# Editing a helical minibinder against a Halobacteriovorax rhodanese domain-containing protein

The starting design is a 75-residue minibinder that lays two helices against its target, a rhodanese domain-containing protein from Halobacteriovorax. All structures and outcomes here are model predictions, and experiments might show different effects on binding.

Target sequence: MKTILIMISLVLLQSCFAPSKAQNKLQIVKSMGESTAKQFPTVKHLSIEDFEKLEASKYVLVDVRSAPERRVSMLPNAISKSEFEENPSKYQNKTIVTYCTIGYRSSKYAIKLQDKGLKVFSLKESILGWAVREKPLYIEGKETRKVHIYSDAWNFLPEGYTGVYK

Starting binder: QSEEKYLELKKKMVDVAMGWVALYKDDEPIDDEKIDEIIGMNKDAFKQLAIQEGIDPEEVSKEAKKELKKKVKKL

The predicted pose of the binder on its target:
């Protein structure tokens, strides 16, 4: 009885604290990232929180998106897929972290790298998850708040960020 | 007012789903089974939003699926 009453009270308290618009956007992006990760059960998926715990010297961050998408903005210190592929041995002692918009394309690429025996993670929620958390993005060393969102429909960006799409 | 919130939520559901369609169509055909999968991908998040607005989550999902099918046929 007390345990049931505590669980009921906890549910009622949660319904009294309506989420903000920003919290709703975060929950949608988290759901999109989780749904993507479930499609790739053999891929190691790295949360943004755990990625931020990695020492920068120990990973290489690979943007698998197209050139037009990358020209809008990238995660800090990311390299393109083509740059990674030009000299993969340069990164042989590093953990590879792949990302795209939400994790779909980066998970597909992670499978190819895992098949080659490489240590790789796909960044769960990818650039959309990064941006919805108000984290900094860069183009050519300059900080920007523009993000390629793949579709106008995926504009879950916080205030002050601008979505770009084609 | 509640009609406006209903239409806004339905539009958001369809719009999110069309983003998934755009990703998948380069890899595979988008048939009715794929549409069902796509509509279900964000089900829990949209159900939570529907409940917050006093919207029947099953009804809005059914209507969003119908609209998604129409949009996919036009591709």
């Amino acid at each position: 009885m007390k345990t049931i009453l505590i669980m009921i009270s906890l549910v009622l308290l949660q319904s009294c604290f309506a989420p903000s618009k920003a919290q709703n956007k975060l929950q949608i992006v988290k759901s999109m990232g989780e749904s993507t990760a479930k499609q790739f059960p053999t891929v190691k998926h790295l949360s943004i929180e755990d990625f931020e715990k990695l020492e920068a010297s120990k990973y290489v961050l690979v943007d698998v998106r197209s050139a037009p998408e990358r020209r809008v903005s990238m995660l800090p210190n990311a390299i393109s897929k083509s740059e990674f592929e030009e000299n993969p041995s340069k990164y042989q002692n590093k953990t590879i972290v792949t990302y795209c918009t939400i994790g779909y394309r980066s998970s597909k690429y992670a499978i190819k790298l895992q098949d080659k025996g490489l240590k790789v993670f796909s960044l769960k929620e990818s650039i959309l998850g990064w941006a919805v958390r108000e984290k900094p993005l860069y183009i050519e060393g300059k900080e920007t708040r523009k993000v390629h969102i793949y579709s106008d429909a995926w504009n879950f960006l916080p205030e002050g960020y601008t979505g770009v799409y084609k | 007012q509640s009609e406006e919130k209903y239409l806004e939520l339905k539009k958001k559901m369809v719009d999110v789903a069309m983003g998934w369609v755009a990703l998948y169509k380069d890899d595979e055909p988008i048939d009715d089974e794929k549409i069902d999968e796509i509509i279900g991908m964000n089900k829990d998040a949209f159900k939570q939003l529907a409940i917050q607005e006093g919207i029947d989550p099953e009804e809005v999902s059914k209507e969003a699926k119908k609209e998604l099918k129409k949009k996919v046929k036009k591709l």

On binder helix 1, Val16, Trp20, Leu23 and Tyr24 meet a largely hydrophobic target surface made of Met32, Ile102, Tyr104, Tyr150, Trp154 and Phe156. Binder Tyr24 also hydrogen-bonds to target Gln39, while binder Asp27 hydrogen-bonds to target Tyr104 and forms a salt bridge with target Lys108. Binder helix 2 runs along the target helix bearing Asn24, Ile28, Ser31 and Ser35.

Each variant edits the working design, the best binder so far, and is compared with it.

## 1. p.Leu23Lys

The edit p.Leu23Lys in helix 1 causes a large predicted loss. Leucine nestles among target Tyr104, Tyr150 and Trp154, but with lysine the binder cannot be placed reliably. Burying a charge among these rings is probably costly, although the uncertain structure cannot confirm this.

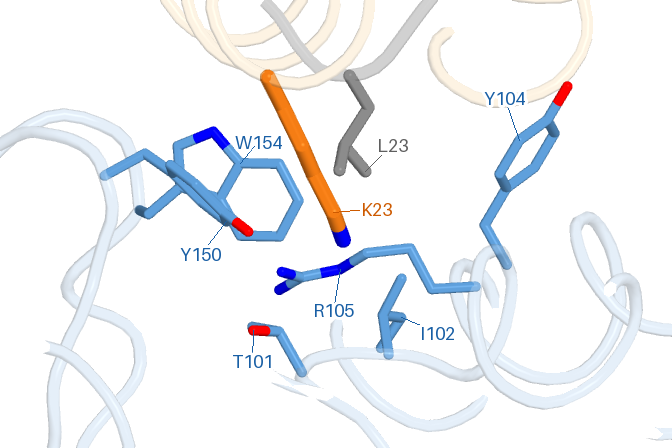
The p.Leu23Lys site with target Tyr104, Tyr150 and Trp154, showing the old side chain in gray, the new one in orange and target residues in blue. Only one of the repeated predictions is pictured each time, with dashes for its possible hydrogen bonds; the text follows the consensus of the predictions, so the two can differ.

## 2. p.Ala45Arg

With p.Ala45Arg in helix 2, predicted binding is reduced. Alanine only grazes target Gln27, Ile28 and Ser31. Arginine presses against Ile28, and binder Glu28 gains a hydrogen bond to target Tyr104, but helix 1 loses contacts with target Ala153 and Phe156. The long side chain may shift how the binder sits.

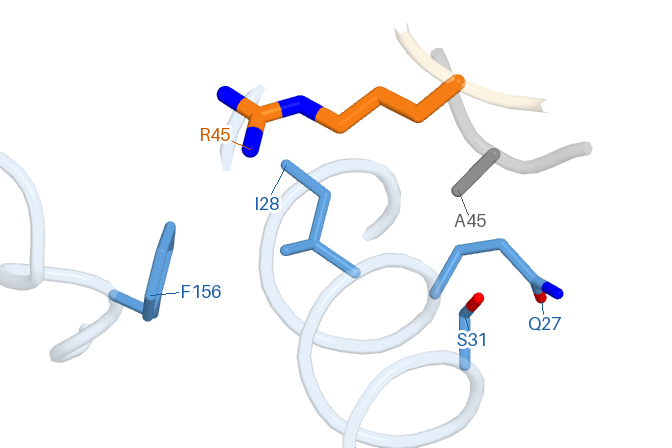
The p.Ala45Arg site with target Gln27, Ile28 and Ser31.

## 3. p.Leu23Met

Predicted binding is essentially unchanged by p.Leu23Met. Methionine keeps leucine's contacts with target Tyr104, Tyr150 and Trp154 and also reaches Ile102. A flexible nonpolar chain seems to suit this patch, though the extra reach brings no clear benefit. Leucine stays.

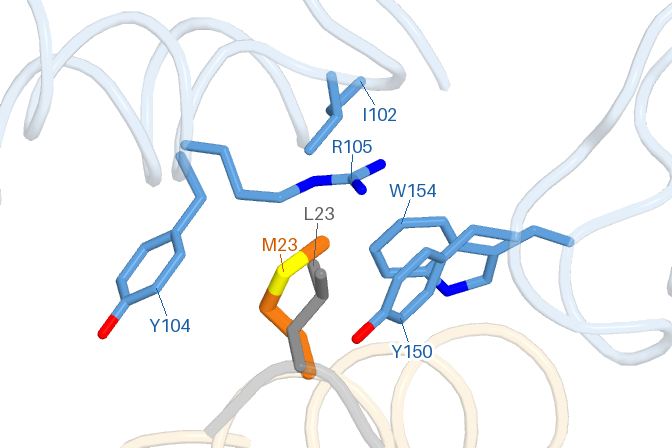
The p.Leu23Met site with target Ile102, Tyr104, Tyr150 and Trp154.

## 4. p.Met41Leu

In helix 2, p.Met41Leu makes little predicted difference. The backbone hydrogen bond to target Ser35 survives, while methionine's packing against that serine disappears, as does the contact of binder Lys12 with target Phe156. Neither appears essential, and the edit is not adopted.

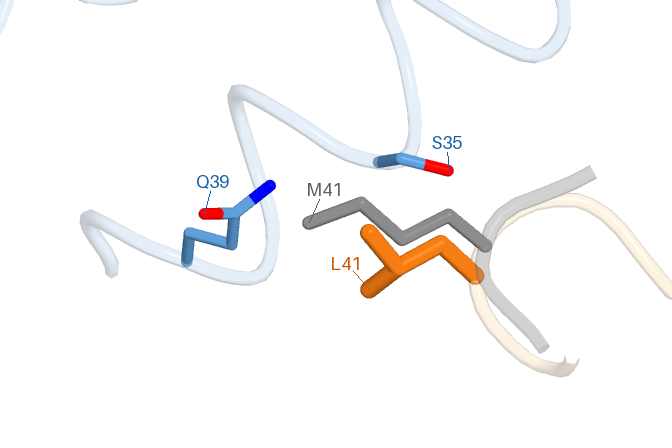
The p.Met41Leu site with target Ser35 and Gln39.

## 5. p.Asp26Tyr

The helix 1 edit p.Asp26Tyr gives a predicted loss. Aspartate only brushes target Tyr150, whereas tyrosine rests against it. Meanwhile, binder Tyr24 stops packing against target Gln39, so the new aromatic contact may come at the expense of the fit nearby.

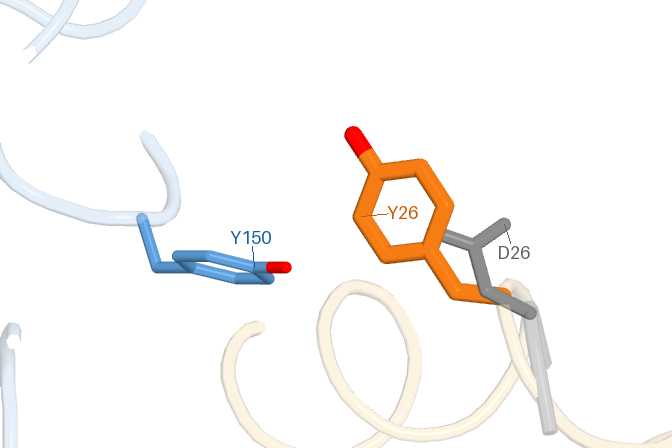
The p.Asp26Tyr site with target Tyr150.

## 6. p.Asn42His

Predicted binding is reduced by p.Asn42His in helix 2. Histidine preserves asparagine's hydrogen bond to target Ser31 and adds contact with target Met32. These contacts do not explain the loss, though the ring may be harder to accommodate than a small amide.

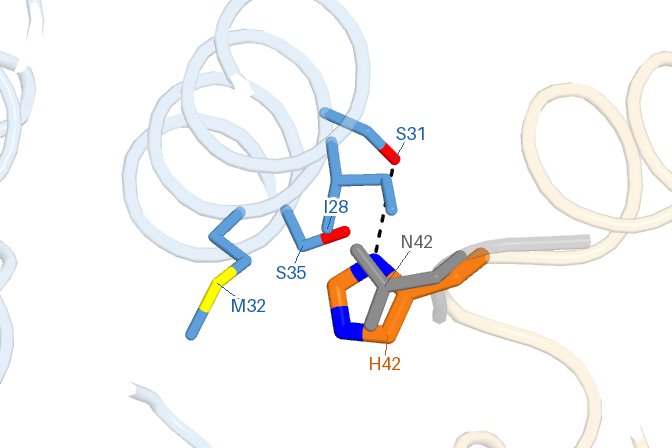
The p.Asn42His site with target Ser31 and Met32.

## 7. p.Ala45Glu

A predicted loss follows p.Ala45Glu. Unlike alanine, glutamate leans on target Ile28 and hydrogen-bonds to target Ser31. However, binder Asn42 loses its own bond to Ser31, and binder Leu49 parts from target Asn24. Since both charges fare poorly here, size is a plausible common cause.

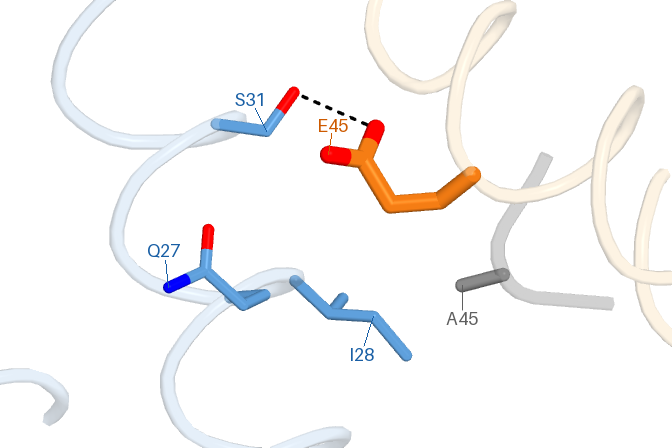
The p.Ala45Glu site with target Gln27, Ile28 and Ser31.

## 8. p.Gln52Glu

The helix 2 edit p.Gln52Glu leaves predicted binding about the same. Glutamine lies against target Pro19, which the similarly shaped glutamate only skims. That peripheral packing appears to matter little. Glutamine remains in the working design.

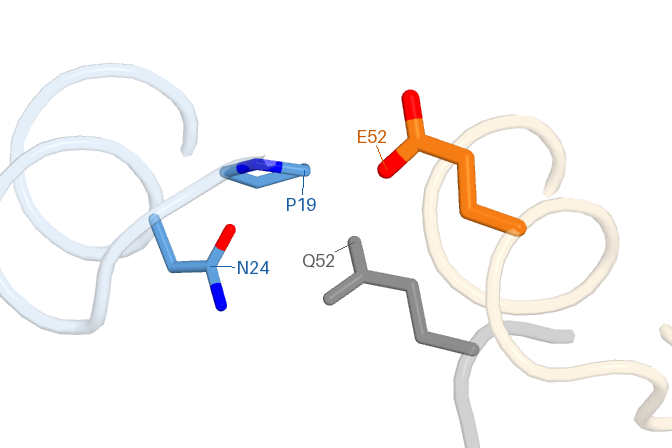
The p.Gln52Glu site with target Pro19 and Asn24.

## 9. p.Leu23Val

There is no appreciable predicted change with p.Leu23Val. Though shorter than leucine, valine still meets target Tyr104, Tyr150 and Trp154. Binder Trp20 loses touch with target Met32, while binder Asn42 and Gln48 gain hydrogen bonds to the target's Ser31 backbone and Gln27, respectively. The patch seems to accept several nonpolar shapes, and leucine is retained.

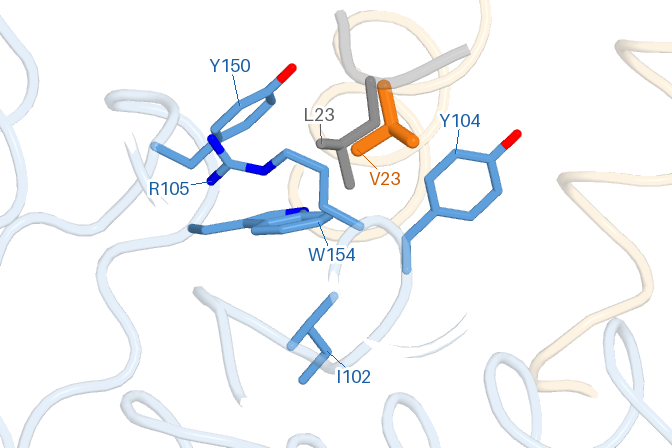
The p.Leu23Val site with target Tyr104, Tyr150 and Trp154.

## 10. p.Asp27Pro

With p.Asp27Pro in helix 1 comes a predicted loss. Aspartate's hydrogen bond to target Tyr104 and salt bridge with target Lys108 both vanish, and proline makes no lasting contact. Losing the carboxylate is a likely cause, although proline may also distort the backbone.

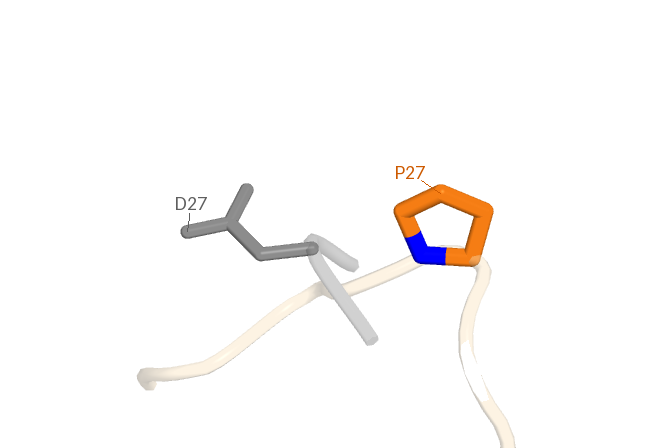
The p.Asp27Pro site, with the old binder overlaid on the new pose and no target residue near enough to draw.

## 11. p.Phe46Arg

Predicted binding is reduced when helix 2 carries p.Phe46Arg. Phenylalanine lightly touches target Ile28, and arginine only grazes Ile28 and Phe156. Some contacts form elsewhere, but binder Asn42 loses its bond to target Ser31 and binder Leu49 leaves target Asn24. A charge beside these nonpolar groups may unsettle the helix.

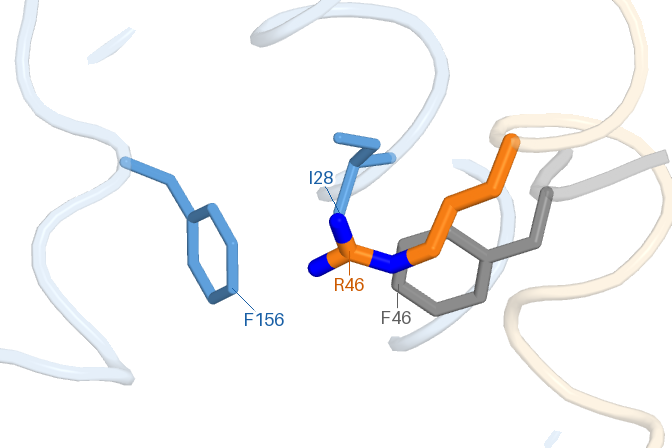
The p.Phe46Arg site with target Ile28 and Phe156.

## 12. p.Val16Phe

In helix 1, p.Val16Phe is roughly neutral for predicted binding. The ring keeps valine's contact with target Phe156 and the backbone hydrogen bond to target Trp154, and adds packing against Met32 and Trp154. Binder Lys12 and Asp15 lose their contacts with the same target loop, perhaps cancelling the benefit. Valine stays.

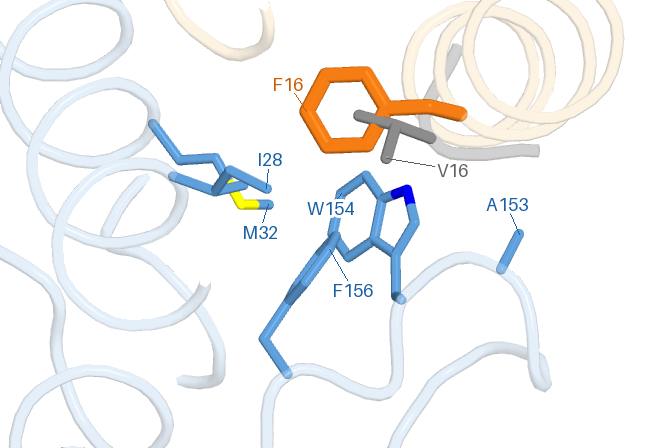
The p.Val16Phe site with target Met32, Trp154 and Phe156.

## 13. p.Gln48Asn

The helix 2 edit p.Gln48Asn produces a large predicted gain. Neither amide contacts the target persistently, and the differences lie elsewhere. Binder Val16 trades target Phe156 for Ala153 and Trp154, and binder Lys12 hydrogen-bonds to the Ala153 backbone. Binder Asp15 leaves Ala153, and binder Met41 loses its backbone bond to target Ser35.

The shorter side chain may let the binder settle differently, but the contacts offer no direct explanation. This variant becomes the working design.

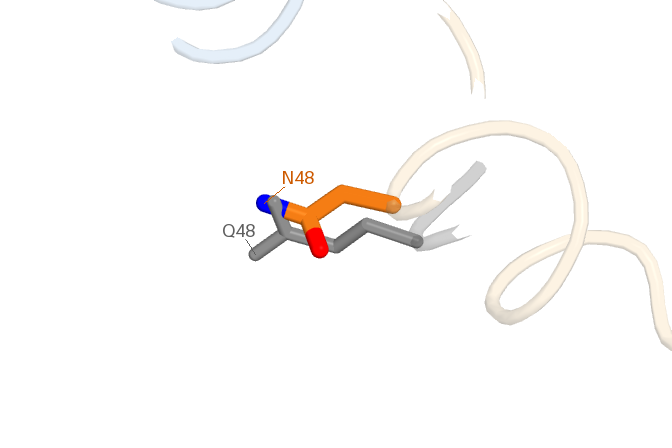
The p.Gln48Asn site, with no target residue near enough to draw.

## 14. p.Leu23Pro

A large predicted loss accompanies p.Leu23Pro. In the working design, leucine contacts target Tyr104 and Tyr150, and proline keeps only Tyr150. Binder Asp27 loses its bonds to target Tyr104 and Lys108, and binder Tyr24 no longer packs against target Gln39. Proline is nonpolar but lacks the backbone NH that a helix uses, so it probably disrupts this whole stretch.

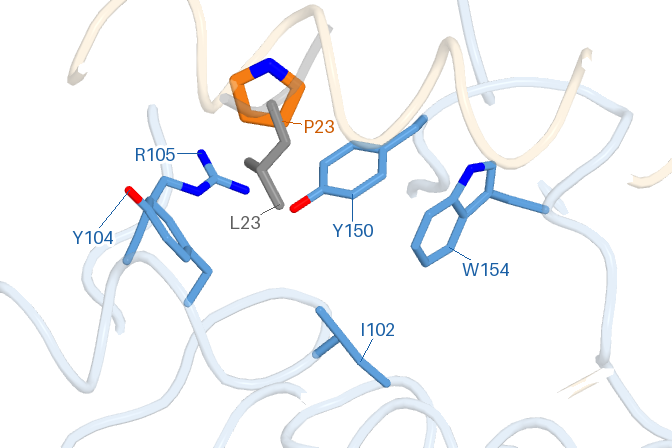
The p.Leu23Pro site with target Tyr104 and Tyr150.

## 15. p.Gln52His

With p.Gln52His, predicted binding is reduced. Glutamine in the working design hydrogen-bonds to target Asn24, whereas histidine merely brushes target Ala18. Given that glutamate was tolerated earlier, the position may prefer a slender, flexible polar chain to a ring.

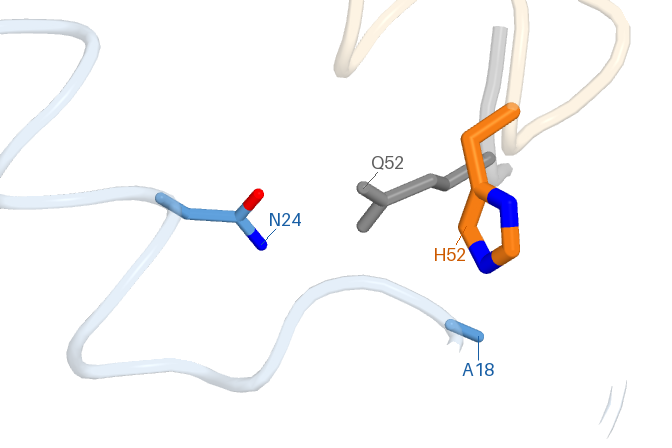
The p.Gln52His site with target Ala18 and Asn24.

## 16. p.Ala22Asp

Predicted binding is improved by p.Ala22Asp in helix 1. Both residues make only glancing contact with target Tyr150, and binder Lys12 loses its hydrogen bond to the target Ala153 backbone. A carboxylate may suit this edge of the interface, but no new contact accounts for the gain. The edit joins p.Gln48Asn in the working design.

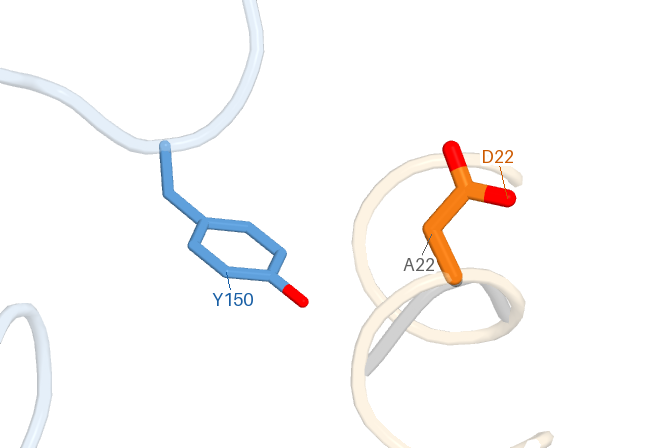
The p.Ala22Asp site with target Tyr150.

## 17. p.Asp44Glu

In helix 2, p.Asp44Glu leaves predicted binding essentially level. Aspartate skims target Gln27 and Ser31, and glutamate only Ser31. The charge is conserved and neither side chain engages firmly, which probably explains the tolerance. Aspartate is kept.

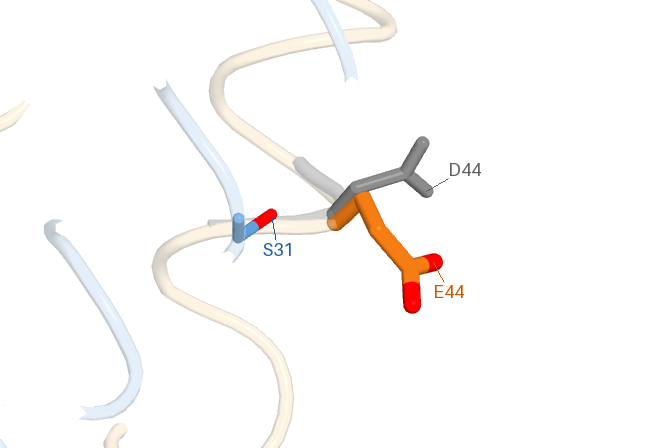
The p.Asp44Glu site with target Ser31.

## 18. p.Ala45Tyr

The edit p.Ala45Tyr brings a large predicted loss. Alanine's backbone hydrogen bond to target Ser31 gives way to ring contacts with target Gln27 and Ile28. Binder Met41 and Asn42 gain hydrogen bonds, but binder Val16 separates from target Ala153 and Trp154, and binder Phe46 from target Ile28. As with arginine and glutamate, added bulk seems to disturb a close fit.

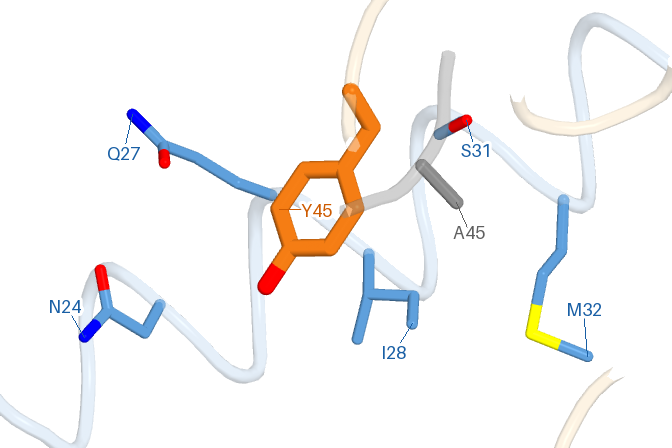
The p.Ala45Tyr site with target Gln27, Ile28 and Ser31.

## The resulting design

The best design is p.Ala22Asp+p.Gln48Asn. It shows a large predicted gain over the start, and its interface is modelled with confidence.

Final binder: QSEEKYLELKKKMVDVAMGWVDLYKDDEPIDDEKIDEIIGMNKDAFKNLAIQEGIDPEEVSKEAKKELKKKVKKL

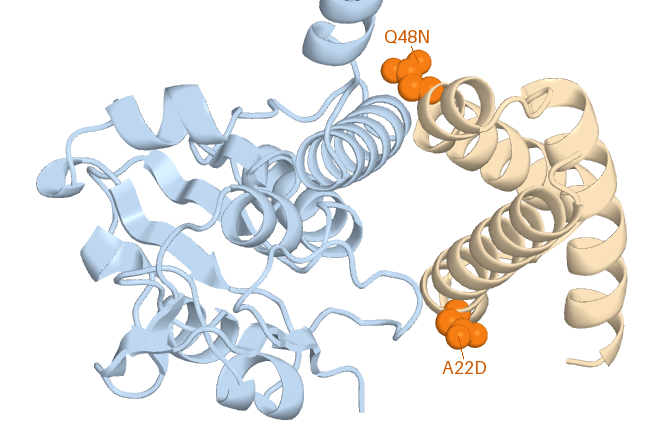
The whole final complex, with the target in pale blue, the binder in pale orange and the side chains changed from the start as orange spheres.

## What this target wants from a binder

The predictions favor an intact helix 1 with nonpolar side chains facing the target's aromatic surface. Binder position 16 meets target Ala153 and Trp154, and accepts valine or phenylalanine. Position 23 meets target Tyr104 and Tyr150, and accepts leucine, methionine or valine. Binder Trp20 contacts target Met32, Ile102 and Trp154, and binder Tyr24 contacts target Gln39 and Tyr104, though neither was varied. An aspartate at binder position 27 supplies polar bonds to target Tyr104 and Lys108.

On helix 2, the predictions favor a small residue at position 45, where alanine sits close to target Ser31, and phenylalanine at 46, against target Ile28 and Phe156. Methionine or leucine serves at 41, beside target Ser35, and glutamine at 52 reaches target Pro19 and Asn24. Binder Asn48 and Asp22 improve predicted binding without firm target contacts of their own.

The predictions argue against lysine at binder position 23, proline at 23 or 27, arginine at 46, bulk at 45, tyrosine at 26, and histidine at 42 or 52. Several of these add a local contact while contacts elsewhere are lost, so an edit is best judged by the fit of the whole interface.